# Side-chain edits to a minibinder against a phosphopantetheine-binding protein

The target, a phosphopantetheine-binding protein from Erwiniaceae: MDTDAGVDQRELRERIRQIIARCAALDSAAIDDSSWLAIDLYIDSLILTEIVYETEAAFAISIHESEMTGINQVADYYLLVANKLARR

The starting binder, 90 residues long: SIEEIARIEREIYGLYRDFRENGNLEAKEEALVKLEELREALLVAAEGAEDPELQKAAVEAFYDQAKSMIENDAPANELDQYILHFLLAQ

In silico complex, binder last:
């Protein structure tokens, strides 16, 4: 049985969490799926720009700002990246 | 500067959260003051845009909508999302 989907999702989330933690100067353990980027993590537009840039580089994907419109919680961002990876 | 804009952005988030979570009406008024400061910083930045007139119009539309959201007691997540996504596009 290939369990890559479950492991890939956990690994994907961890890689994204580390990017967020580095850019926002947070402990990665403090970042929950339900965390609100702006109001819980205090991620402003400058930090979010850095997160997107680092994500694009780490995963070799392109994220347009129009795709960020519905991205408010960390879990939303995980799903965005997962979808971009599935479609590349 | 983009650091100045980000700092004002964070101040708005904190002030509006205080209003929505704690009922601090003074924080709501302070958020409106900071939104005006954000507008001014964005208008200055717009002078360097490819089309400054178009960018200034976008800033004014953003300001009017965000101000309306604050004045109508929009949920904090809606206001923060609106501001964050406008600024991300800059």
């Amino acid at each position: 049985m290939d369990t890559d989907a479950g492991v890939d999702q956990r690994e994907l989330r961890e890689r994204i969490r580390q990017i967020i933690a580095r850019c926002a100067a947070l402990d990665s353990a403090a970042i929950d799926d339900s965390s609100w980027l702006a109001i819980d993590l205090y991620i402003d537009s400058l930090i979010l720009t850095e997160i997107v840039y680092e994500t694009e580089a780490a995963f070799a994907i392109s994220i347009h700002e129009s795709e960020m419109t519905g991205i408010n919680q960390v879990a939303d961002y995980y799903l965005l990246v997962a979808n971009k990876l599935a479609r590349r | 500067s983009i650091e100045e804009i980000a700092r004002i952005e964070r101040e708005i988030y904190g002030l509006y959260r205080d209003f929505r979570e704690n009922g601090n009406l003074e924080a709501k008024e302070e958020a409106l003051v900071k939104l005006e400061e954000l507008r001014e910083a964005l208008l200055v930045a717009a002078e360097g845009a490819e089309d400054p007139e178009l960018q200034k119009a976008a800033v004014e539309a953003f300001y009017d909508q965000a101000k309306s959201m604050i004045e109508n007691d929009a949920p904090a997540n809606e206001l923060d999302q609106y501001i964050l996504h406008f600024l991300l596009a800059q």

The target site includes a nonpolar stretch from W36 to I39, a loop carrying Y42 and acidic D44, and helical surface formed by S45, L46, L48, T49, V52, E65, M68 and T69, with I71 and N72 in a loop beyond. The binder faces it with helices 1 and 4.

All structures and outcomes here are computed predictions that no experiment has checked. Every edit is in the binder, and each trial is compared with the running best, initially the starting design.

## Helix 4 and its partners on helix 1

Trial 1 makes H85F and L88P. H85 hydrogen-bonds to the backbone of target M68 and I71, while L88 rests against target L48, T49 and M68. Predicted affinity decreases sharply, and the binder has no reliable placement. Phenylalanine cannot make histidine's hydrogen bonds and proline tends to break helices, so either edit could be responsible.

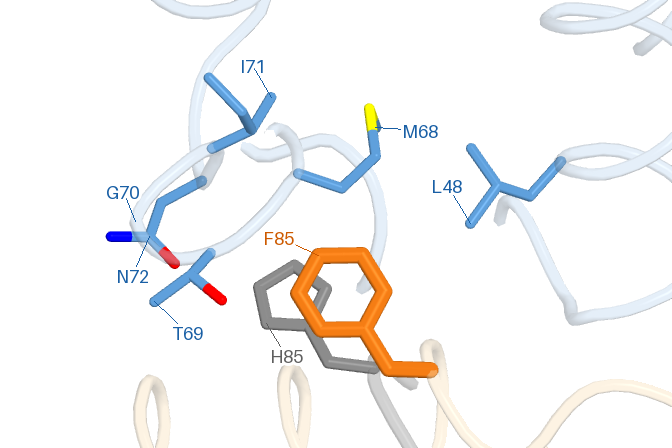
H85F near target M68, T69, I71 and N72, with the old side chain in gray, the new one in orange and target residues in blue. Only one of the repeated predictions is pictured each time, with dashes for its possible hydrogen bonds; the text counts only contacts that most of the models share.

Trial 2 combines N77D with L84W. N77 grazes target W36, and L84 sits against target D44, S45 and L48. The pair is predicted to weaken binding, leaving the pose uncertain. Tryptophan may be too large for leucine's space, though the new negative charge facing an acidic target could also matter.

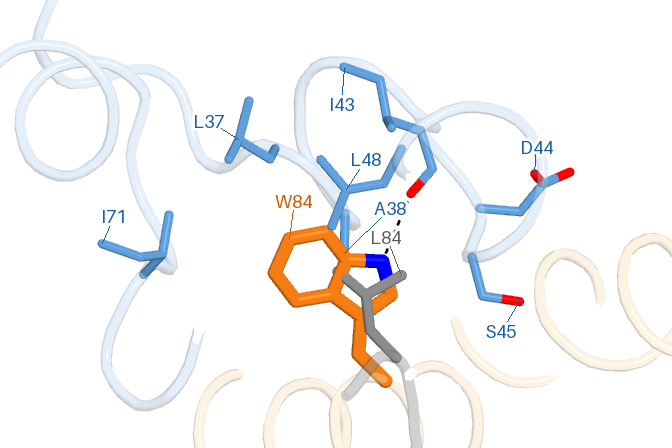
L84W with target D44, S45 and L48.

In trial 3 the edits are Y13A and A89L, at residues that only brush target I43 and E65, respectively. Predicted affinity is essentially unchanged, so neither is kept. L89 leans on E65, A13 makes no lasting contact, and binder R17 loses its hydrogen bond to target Y42. Both positions may be peripheral in this design, or a gain may offset a loss.

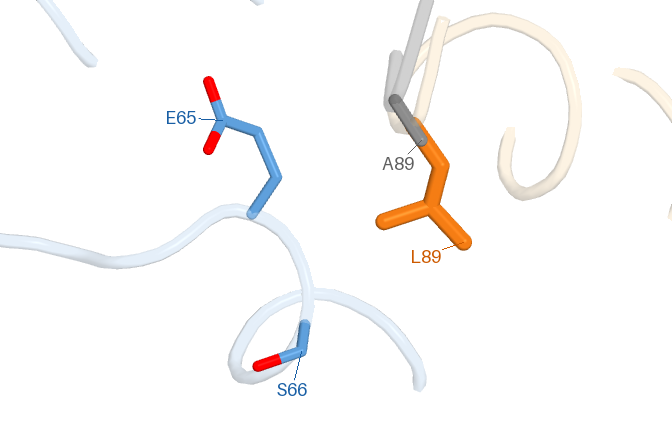
A89L beside target E65 and S66.

Trial 4 brings E9R and A89V. E9 lies close to the like-charged target D44 and hydrogen-bonds to S45, including its backbone, while A89 skims target E65. Predicted affinity decreases steeply, with no dependable pose. Arginine looks like a natural partner for D44, but it probably cannot replace glutamate as a hydrogen-bond acceptor at S45. Valine, a mediocre helix former, may share the blame.

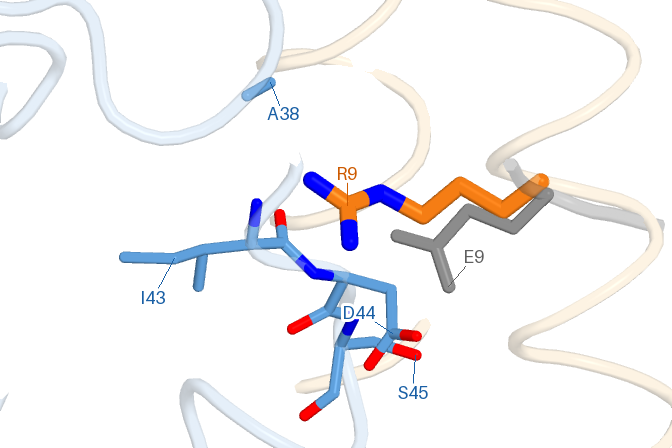
E9R overlaid on the earlier pose, near target D44 and S45.

Trial 5 is Q81F alone, replacing a glutamine that lies against target N72. This is predicted to weaken binding, and the binder's placement becomes doubtful. A rigid ring may fit poorly where a slender, flexible side chain could adapt.

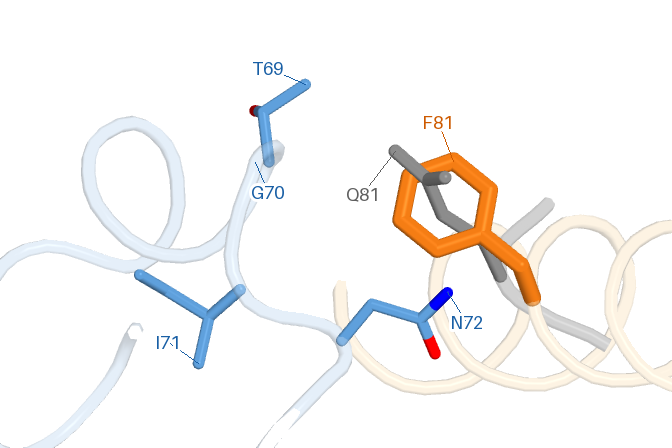
Q81F with target T69, G70, I71 and N72.

Trial 6 pairs R17L with L88A. R17 touches target I39 and Y42, hydrogen-bonding to the backbone of I39 and to Y42, and L88 covers target L48, T49 and M68. A large decrease in predicted affinity follows, without a trustworthy pose. Alanine would leave much of that mostly nonpolar patch uncovered, although the effect cannot be separated from the loss of arginine.

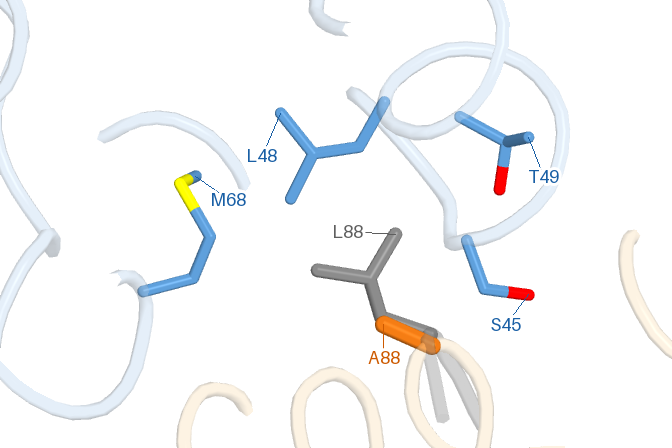
L88A laid onto the earlier pose, facing target L48, T49 and M68.

Trial 7 introduces Q81I and L87E, where Q81 meets target N72 and L87 lies at the fringe of target S45. Together they are predicted to weaken binding greatly, and no clear pose emerges. Isoleucine's branch may crowd position 81, or the glutamate may be repelled by the acidic surface around target D44.

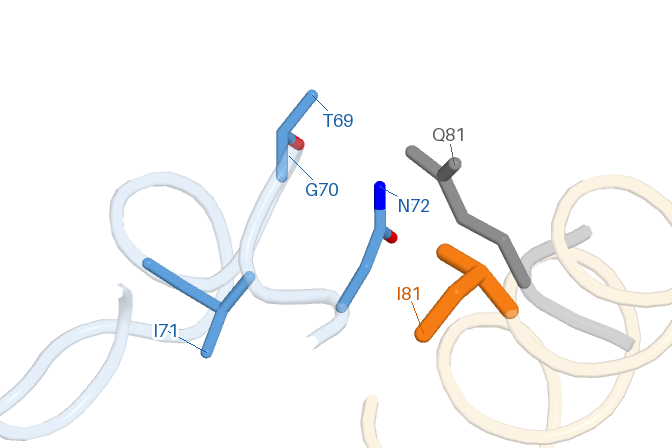
Q81I near target I71 and N72.

## The target's D44 loop and the helix that follows

Trial 8 makes I2M and R10Y. I2 has only slight contact with target L46, whereas R10 forms a salt bridge with target D44. Predicted affinity decreases markedly, and the pose is unresolved. Losing the charge pair, accommodating an aromatic ring and changing position 2 are all possible causes.

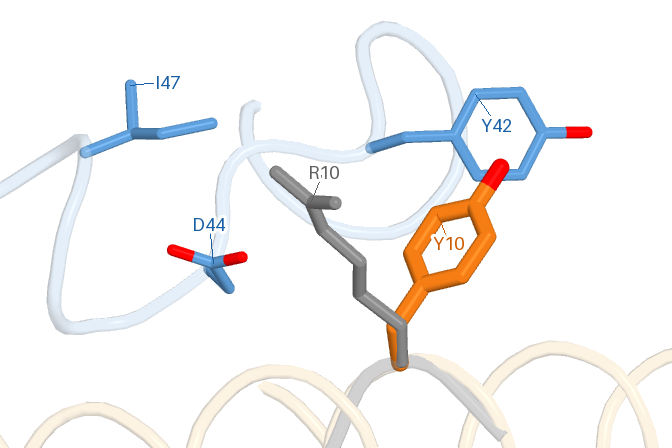
R10Y superimposed on the earlier pose, with target Y42, D44 and I47.

Trial 9 combines A74V and L88F. A74 is a loop residue with no persistent target contact, and L88 sits on target L48, T49 and M68. The pair is predicted to strengthen binding greatly and becomes the running best.

F88 retains leucine's partners and also reaches target V52 and E65, while binder Q81 gains a hydrogen bond to the backbone of target A38. V74 stays clear of the target. Fuller coverage of the hydrophobic patch by the ring is the likeliest explanation, though neither edit is tested alone.

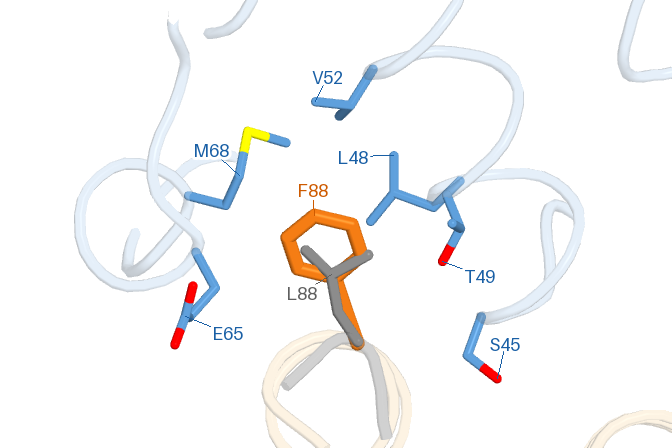
L88F among target L48, T49, V52, E65 and M68.

Trial 10 changes only A6, which sits against target L46, through the edit A6I. Predicted affinity decreases drastically, and the binder no longer settles convincingly on the site. Helix 1 probably passes too close to the target here to admit a bulky, branched side chain.

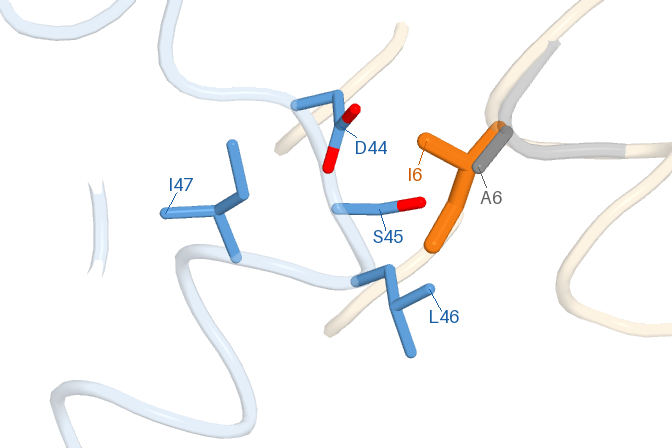
A6I placed on the earlier pose, beside target D44, S45 and L46.

## The surfaces around target W36, A38 and N72

Trial 11 makes I2R and Q81M. I2 grazes target L46. By now Q81 touches target W36 and N72, with hydrogen bonds to N72 and the backbone of A38. Predicted affinity increases, and both edits join the running best.

R2 hydrogen-bonds to target T49, and M81 lies across target W36, L37, A38 and N72. Binder H85 also gains contact with target T69, including a backbone hydrogen bond. Methionine keeps glutamine's unbranched reach, and its nonpolar packing may repay the lost hydrogen bonds, but R2 could account for some or all of the gain.

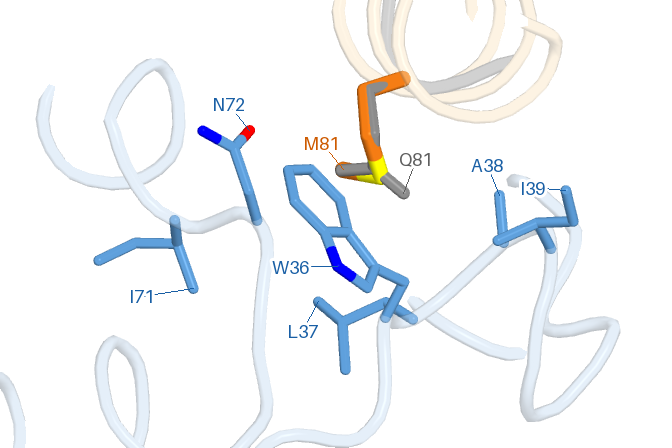
Q81M with target W36, L37, A38 and N72.

Trial 12 applies M81L and H85Y. M81 spans target W36 to A38 and N72, while H85 hydrogen-bonds to target N72 and the backbone of M68, T69 and I71. These edits are predicted to weaken binding severely.

L81 keeps W36 and N72 but loses L37 and A38. Y85 touches target L48, M68, T69 and I71 and still bonds to the M68 and I71 backbone, but loses the bonds to T69 and N72. Leucine's shorter reach, tyrosine's poorer polar fit, or both, may outweigh the added packing.

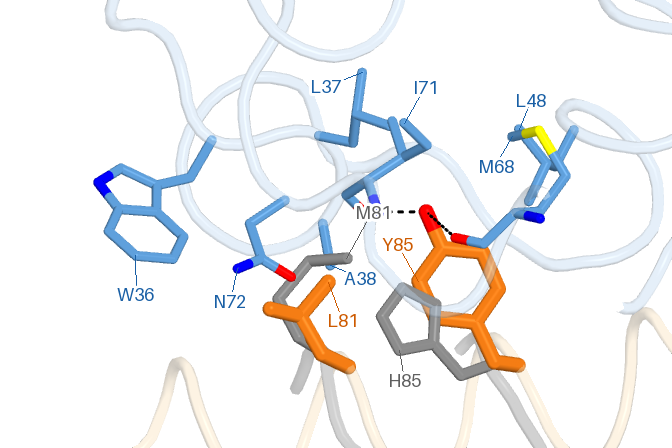
H85Y and M81L with target W36, L37, A38, M68, I71 and N72.

## The edge along target I39 and Y42

Trial 13 makes R10A and R17H. R10 pairs with target D44, and R17 hydrogen-bonds to target Y42 and the I39 backbone. Predicted affinity decreases heavily, with no credible pose. Shortening both side chains at once may leave helix 1 with too little hold on this edge.

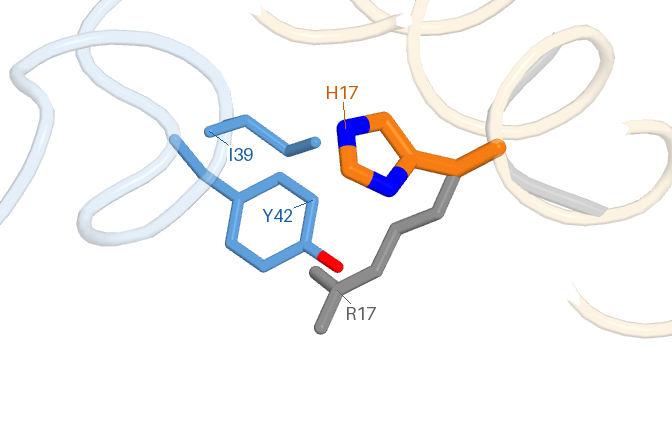
R17H overlaid on the earlier pose, next to target I39 and Y42.

Trial 14 is D80G, at a helix 4 aspartate that lightly touches target A38 and I39. The edit is predicted to strengthen binding and enters the running best.

G80 itself only skims A38, but binder Y13 and A76 now meet target I39, and binder L84 reaches target A38. Glycine usually costs helix stability. Here, removing a charged side chain from beside a nonpolar surface apparently lets the neighbors close in.

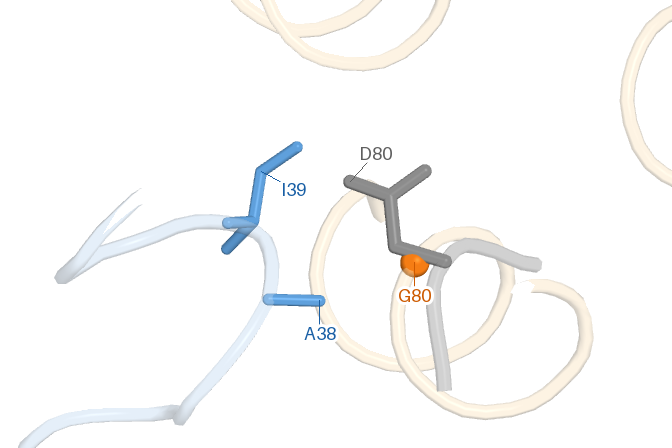
D80G beside target A38 and I39.

Trial 15 is R17P. R17 currently lies against target I39 and Y42 and hydrogen-bonds to the I39 backbone. Predicted affinity holds about level, and the running best stays as it is.

P17 touches only I39. Binder R10 picks up a hydrogen bond to the backbone of target Y42, while binder A76 loses I39. The contacts do not really explain why proline is tolerated in this helix, but R17 looks dispensable in this design. The losses in trials 6 and 13 therefore cannot be pinned on it alone.

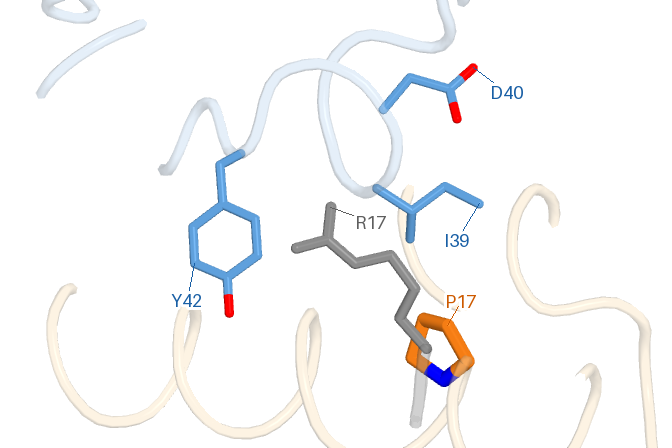
R17P with target I39, D40 and Y42.

Trial 16 makes R10L, replacing the arginine that forms the salt bridge with target D44. No appreciable change in affinity is predicted, and the edit is not kept. L10 rests on target Y42 and D44, so packing may substitute for the charge pair. The salt bridge alone is thus a doubtful explanation for trials 8 and 13, which use other side chains and each include a second edit.

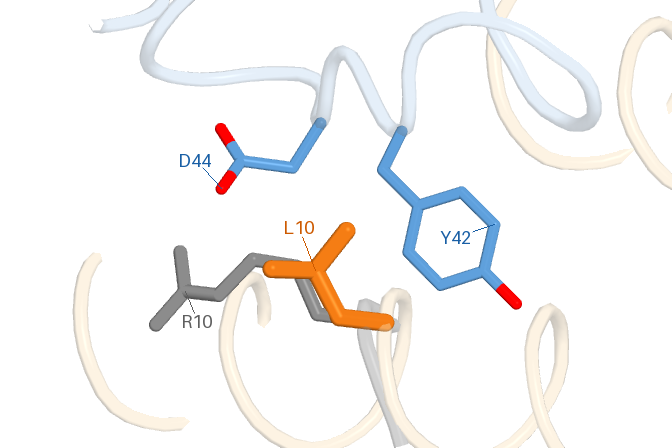
R10L with target Y42 and D44.

## The whole interface

The best design overall comes from trial 14 and carries I2R, A74V, D80G, Q81M and L88F. Its interface is modelled with confidence, and its predicted affinity is far higher than that of the start.

Its sequence: SREEIARIEREIYGLYRDFRENGNLEAKEEALVKLEELREALLVAAEGAEDPELQKAAVEAFYDQAKSMIENDVPANELGMYILHFLFAQ

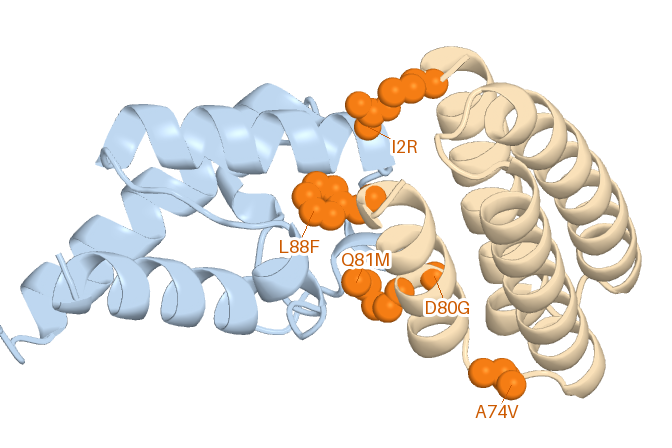
The final complex, with the target in pale blue, the binder in pale orange and side chains that differ from the start as orange spheres.

The predictions favor a binder whose helix 4 supplies most of the nonpolar packing. That means phenylalanine at 88 over target L48, V52 and M68, leucine at 84 against target A38 and L48, and flexible methionine at 81 across target W36 to A38. Histidine at 85 suits the exposed target backbone around M68 and I71, and glycine at 80 appears to leave room for a closer fit at target A38 and I39.

On helix 1, they favor a small residue at 6, glutamate at 9 for target S45 despite the nearby D44, and possibly arginine at 2 for target T49. Positions 10 and 17 each tolerate a nonpolar replacement in the best design, though changing both to shorter residues together fares badly.

The clearest things to avoid are isoleucine at 6, phenylalanine at 81 and aspartate at 80. The evidence is less direct against branched residues at 81, larger rings at 84 and 85, alanine or proline at 88, arginine at 9 and added acids on helix 4, because each comes paired with another edit.